Tuning a nanobody against a YdhG-like protein

The starting design is a 116-residue nanobody that sits across helices, strands and loops of a YdhG-like domain-containing protein from Geodermatophilaceae.

Target: MPTDPEADDLLSEHPEAVAATAQRLRTVLLEAHPQLEERVRRGWHSINYRDPVAGFVCAIFPTADRVQLVFEHGARLPDPEGRLSGTGKQVRTLDLTTPEEVDAAVVATFLDHAVELGAALRSR

Starting nanobody: QLQLVESGGGLVQAGGSLRLSCTASGSTYIMGWFRQGPGKEREFVAYIFRDGITTYYADSVKGRFTISRDNAKNTLYLQMNSLKSEDTAVYYCAAILEIMSEKDVWGKGTRVTVSS

Predicted structure:
């Protein structure tokens, strides 16, 4: 499992609740899709995830008071319960403030669709 | 091609204030400020999401600097108060696009000098 050892260091620079939420989210993403490559983007304070076939899939942004799970093609993901936020043409986010808010089934479902969509876009 | 143009840098005494601006030629997803002091590596200052609310600040500027953006004008701001000599740097505007796999876009920078 190609986790990035710098992720713990990055998250330690954020408030404890934000760090704990991001750690829970890392676990959920990698358990659902263990093939994902995790890479810290130190400059922007994000944790980025790439799939070998789909390419870039999503990123975790631990912010001042919450965690944003950002999906590049989020506007195309099925979202019947309206859980994603965002106003642009493409990017959507899932906003999380506590580890308890991280619903593994919901996150895994979004991630499944994101990987599938990314793979389809790159196979062209 | 997205372009970022910074302005507002200059010479200011310690304890003073400056406001930096950065105009983007198009819409962006996340915008941020970075800086490079003399003999130092470029470092993160702050970022703000397109929602205009979700922010993060480096500890060294927290409480003194305020990042904001006006999406109607495609403009990013950095209000810098209580300036210290350590804040002397070239300040760079940067952006992450909606195609997040693409390379970040960077401005050419604006120089801020804080004298004692």
């Amino acid at each position: 499992m190609p986790t990035d050892p710098e992720a713990d260091d990055l998250l330690s620079e954020h408030p404890e609740a934000v760090a704990a939420t991001a750690q829970r989210l890392r676990t959920v993403l990698l358990e659902a899709h263990p093939q994902l490559e995790e890479r810290v983007r130190r400059g922007w304070h994000s944790i980025n995830y790439r799939d070998p076939v789909a390419g870039f899939v999503c990123a975790i942004f631990p912010t001042a008071d919450r965690v944003q799970l950002v999906f590049e093609h989020g506007a195309r993901l099925p979202d019947p319960e309206g859980r994603l936020s965002g106003t642009g043409k493409q990017v959507r986010t899932l906003d999380l403030t506590t580890p308890e808010e991280v619903d593994a089934a919901v996150v895994a479902t979004f991630l499944d669709h994101a990987v599938e969509l990314g793979a389809a876009l790159r196979s062209r | 091609q997205l372009q970022l143009v910074e302005s507002g840098g200059g010479l200011v005494q310690a304890g003073g204030s400056l406001r930096l601006s950065c105009t983007a030629s198009g819409s962006t997803y996340i915008m941020g400020w970075f800086r490079q002091g003399p003999g130092k590596e470029r470092e993160f200052v702050a970022y703000i999401f397109r929602d205009g609310i979700t922010t993060y600040y480096a500890d060294s500027v927290k409480g003194r600097f305020t990042i904001s953006r006006d999406n109607a004008k495609n403009t990013l701001y950095l209000q810098m108060n209580s300036l210290k000599s350590e804040d002397t740097a070239v300040y760079y505007c940067a952006a992450i696009l909606e195609i997040m796999s693409e390379k970040d876009v960077w401005g050419k920078g604006t120089r801020v000098t804080v004298s004692s």

The binder's I30, F34, Y47, A94 and I96 gather around the target's W44. Binder Y47 and F49 meet target F61, binder Y56 lies against target H14 and H45, and the binder's long CDR3 loop reaches target E72. Numbering is sequential along each chain. All structures and outcomes here are computed predictions, not laboratory measurements.

Trial 1. What happens with Y to F at position 29, I to L at 96 and D to T at 104? Result: The variant is predicted to bind more tightly, and all three changes are kept. F29 and L96 preserve their predecessors' packing. T104 gives up a salt bridge to target R41 but keeps a hydrogen bond to target W44 and adds packing there. No single change can be credited.

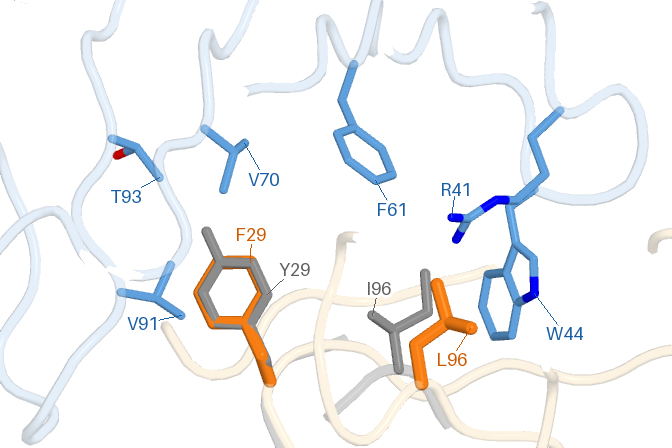
Y to F at 29 and I to L at 96 near target W44, V70 and V91, with old side chains gray, new ones orange and target residues blue. Only one of the repeated predictions is pictured each time, with dashes for its possible hydrogen bonds; a bond that most other predictions lack is treated as absent in the text.

Trial 2. How about L to H at position 96, E to H at 98 and M to I at 100? Result: Predicted binding is weaker. H98 removes a negative charge beside the target's acidic E72 but hardly reaches it, and backbone hydrogen bonds to target E72 and R41 disappear. Those losses may outweigh the relieved repulsion.

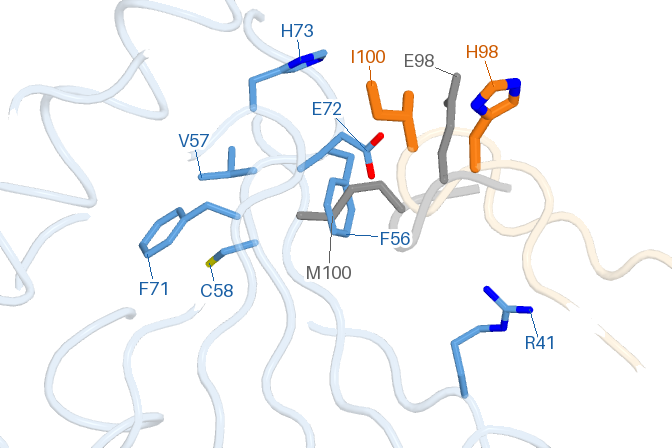
M to I at 100 and E to H at 98 near target F56, C58 and E72.

Trial 3. What follows from Y to S at position 47 and F to L at 49? Result: This design is predicted to bind far more weakly. The old rings both pack against target F61, with Y47 also meeting target W44. The variant cannot be placed reliably, perhaps because smaller side chains leave that aromatic surface uncovered.

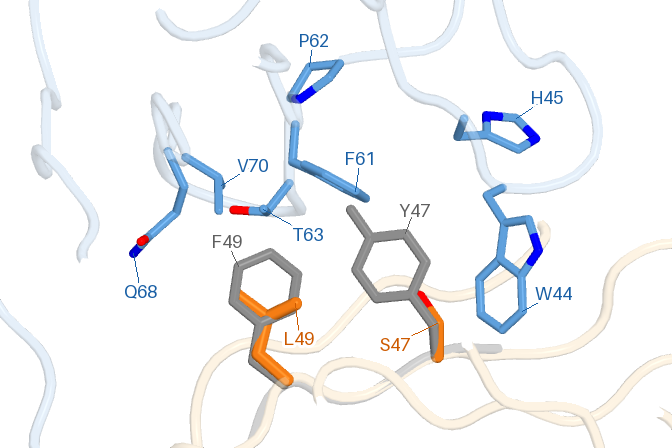
F to L at 49 and Y to S at 47, laid onto the earlier pose, near target W44 and F61.

Trial 4. What about I to T at position 30, Y to N at 47 and I to T at 99? Result: Weaker binding is expected. T30 and N47 lose target F61, while T99 loses packing on target V70 and backbone hydrogen bonds to target R41 and E72. Small polar side chains seem poorly matched to this greasy patch.

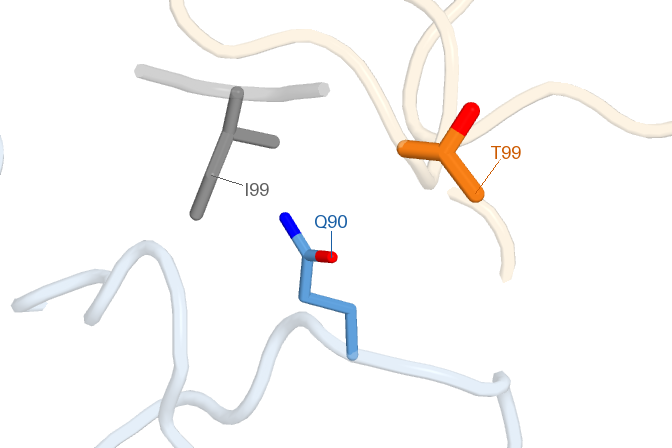
I to T at 99 near target Q90, with the old binder laid onto the new pose.

Trial 5. How do Y to N at position 56 and L to Y at 96 fare? Result: Predicted binding weakens sharply. Y96 adds contact with target F61, but N56 only grazes target H14, H45 and T63, where tyrosine packs. Losing that broad ring is a plausible cause.

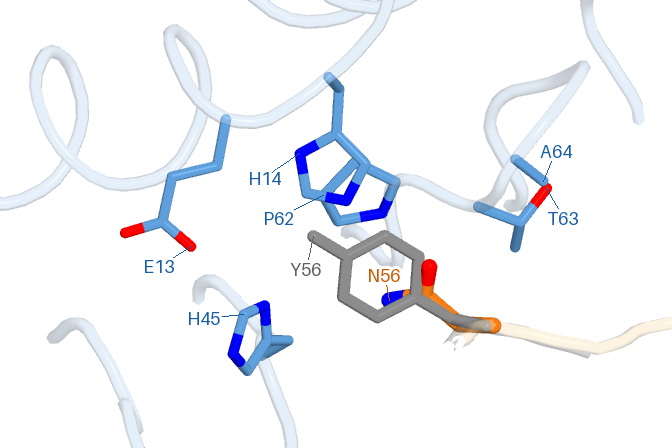
Y to N at 56 near target H14, H45 and T63.

Trial 6. What comes of Y to A at position 47, F to S at 49 and S to R at 101? Result: The variant is predicted to bind much more weakly. No dependable arrangement emerges. As in trial 3, two rings covering target F61 are gone, suggesting a shared cause, though R101 may contribute.

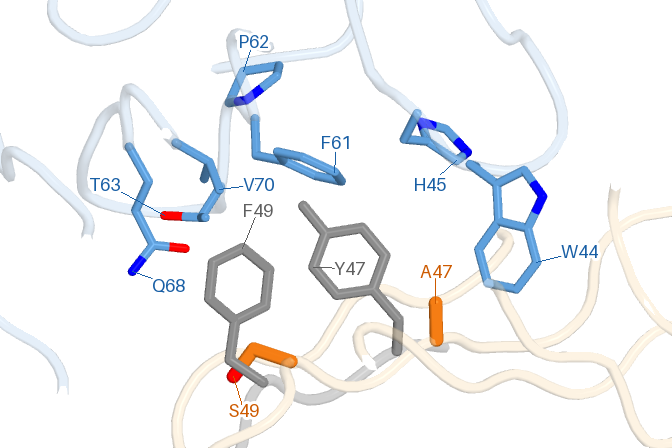
Y to A at 47 and F to S at 49 near target W44, F61 and V70.

Trial 7. What do E to R at position 98 and M to S at 100 do? Result: Tighter binding is predicted, making this the best design so far. R98 puts a positive charge in place of a negative one beside target E72, and S100 adds a side-chain hydrogen bond to it. Either change, or both, may suit that acid better.

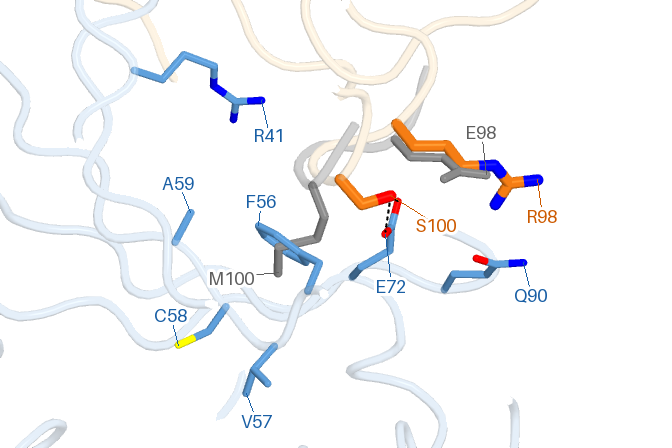
M to S at 100 and E to R at 98 near target F56 and E72.

Trial 8. How about T to H at position 54, I to V at 99 and T to M at 104? Result: The combination is predicted to bind more weakly. H54 and V99 keep the old contacts, but M104 lacks threonine's hydroxyl and loses the hydrogen bond to target W44. Binder Y47 also slips off target F61.

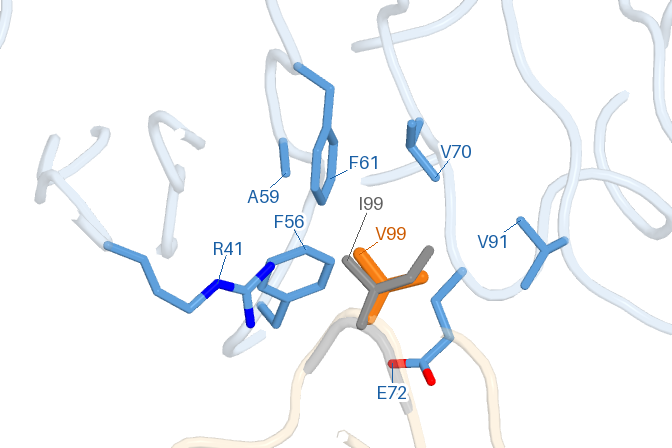
I to V at 99 near target F56, V70 and V91.

Trial 9. What happens with M to W at position 31, T to S at 54 and T to Y at 55? Result: Modelled binding weakens. W31, like methionine, scarcely meets target W44. Y55 gains contact with target A64, but S54 stops packing on target Q68, and binder Y47 and R98 lose packing too, possibly outweighing the gains.

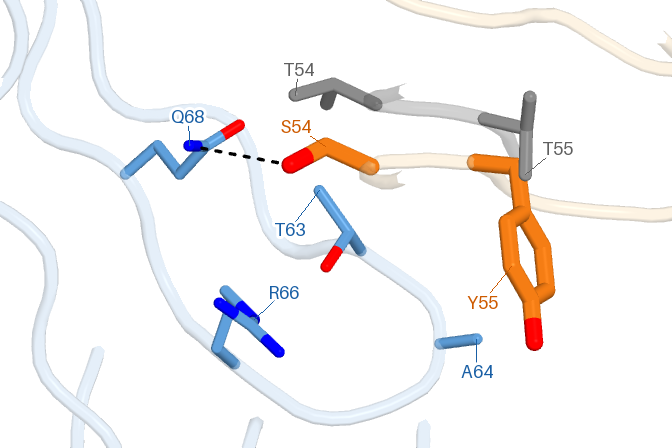
T to S at 54 and T to Y at 55 near target A64 and Q68.

Trial 10. What does I to L at position 30 do? Result: Predicted binding is about the same, and I30 stays. Both side chains rest against target W44 and F61, which appear to accept either branching pattern.

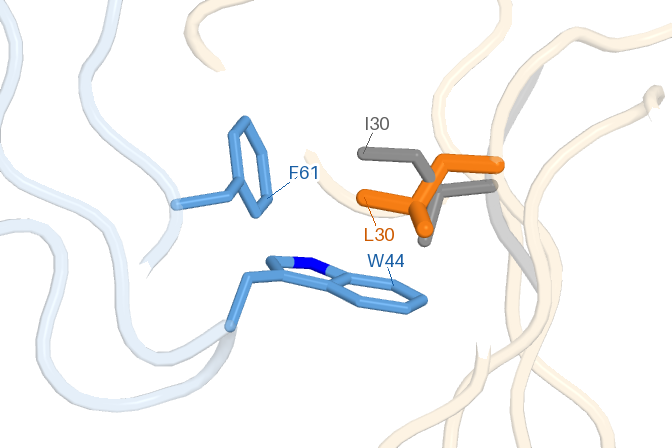
I to L at 30 near target W44 and F61.

Trial 11. What about I to V at position 99? Result: This variant is predicted to bind more tightly and becomes the best design so far. Valine, one carbon smaller, keeps the same backbone hydrogen bonds and packing on target F56, V70, E72 and V91, so the contacts do not explain the gain. Trial 8's setback therefore probably involves H54, M104 or both.

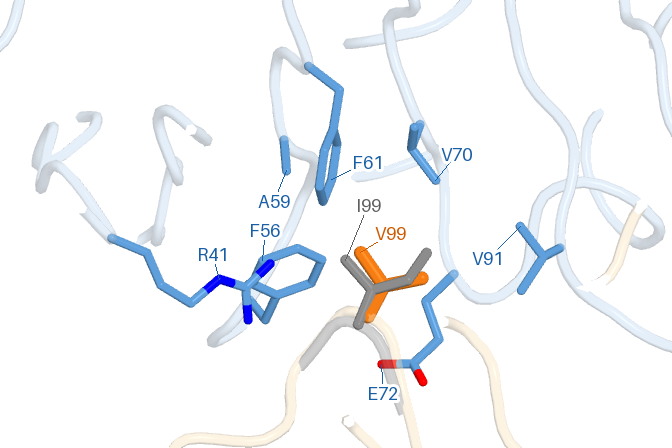
I to V at 99 among target F56, V70, E72 and V91.

Trial 12. How do Y to W at position 56, R to S at 98 and S to T at 100 fare? Result: Far weaker binding is predicted. W56 trades a hydrogen bond with target H14 for one with target H45. S98 hydrogen-bonds to target E72 but lacks arginine's charge, and T100 keeps serine's contacts. These shifts do not clearly explain so large a drop.

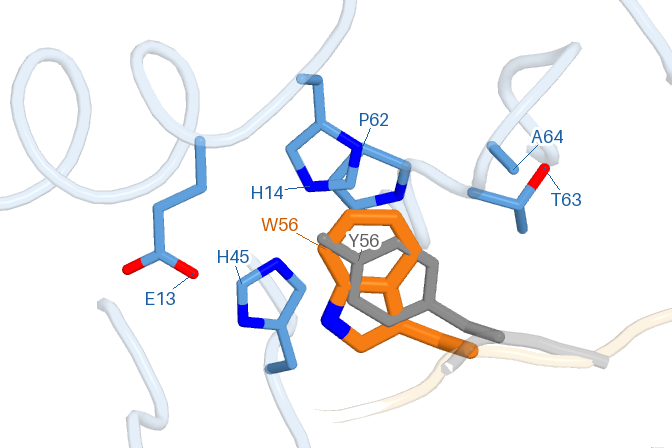
Y to W at 56 near target H14, H45 and A64.

Trial 13. What follows from A to F at position 94 and V to W at 99? Result: The design is expected to bind far more weakly. Its placement is uncertain. A94 already touches target W44, and V99 sits among several target side chains, so large rings may not fit.

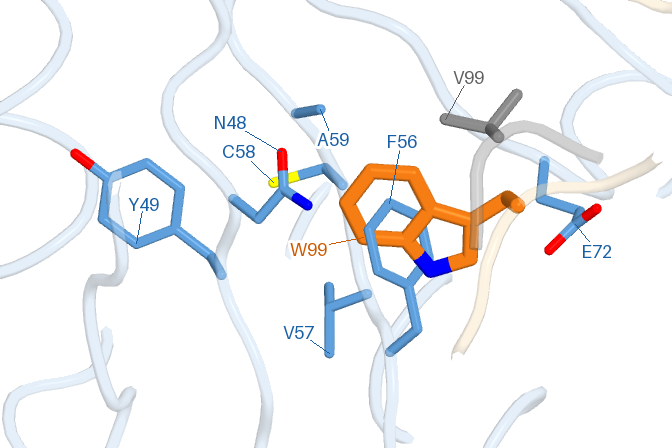
V to W at 99, laid onto the earlier pose, near target F56 and E72.

Trial 14. What comes of Y to P at position 56 and A to L at 95? Result: Predicted affinity falls steeply. Proline loses tyrosine's hydrogen bond to target H14 and its packing on target H45. Position 95 hardly contacts the target either way, though leucine could disturb the binder itself.

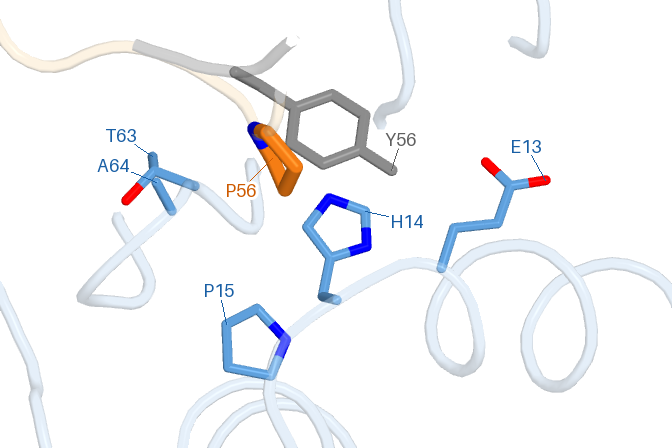
Y to P at 56 near target H14 and T63, with the old binder laid onto the new pose.

Trial 15. What does S to W at position 101 do? Result: The variant is predicted to bind more weakly. The backbone hydrogen bond to target R41 survives and the ring finds no partner, so the contacts offer no clear reason.

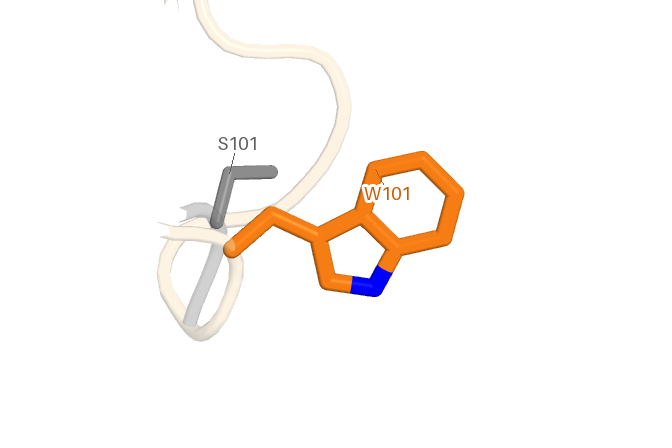
S to W at 101, with no target residue close enough to draw.

Trial 16. What about I to V at position 30, R to K at 98 and S to Y at 100? Result: Computed binding is weaker. V30 and K98 keep their partners, and Y100 makes new contacts along target V57 to A59, while binder V99 loses target F56. The larger ring may be displacing its neighbour.

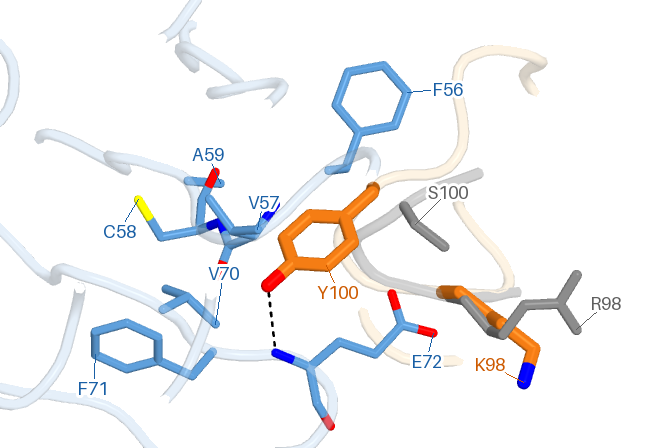
S to Y at 100 and R to K at 98 near target F56, C58 and E72.

The overall best design comes from trial 11 and is predicted to bind far more tightly than the start. It carries F29, L96, R98, V99, S100 and T104.

Final nanobody: QLQLVESGGGLVQAGGSLRLSCTASGSTFIMGWFRQGPGKEREFVAYIFRDGITTYYADSVKGRFTISRDNAKNTLYLQMNSLKSEDTAVYYCAALLRVSSEKTVWGKGTRVTVSS

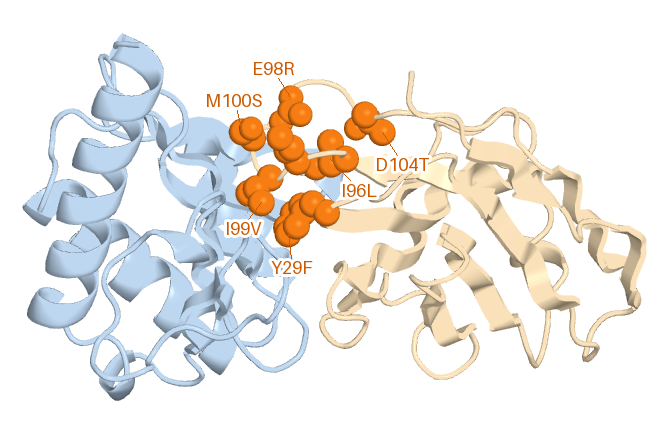
The final complex, with the target pale blue, the binder pale orange and side chains that differ from the start as orange spheres.

What does this target want? The predictions favor aromatic binder residues at 47 and 49 over target F61, and tyrosine at 56 against target H14 and H45. Around target W44, they favor isoleucine or leucine at binder position 30, a small residue at 94, leucine at 96 and a hydrogen-bonding threonine at 104. Near target E72, they favor arginine at 98, valine at 99 and serine at 100.

They disfavor shrinking 47 and 49 together, replacing Y56, placing an acid at 98, and adding bulky rings at 94 or 99 to 101. Only positions 30, 99 and 101 are tested alone, so the other preferences are inferred from combined changes.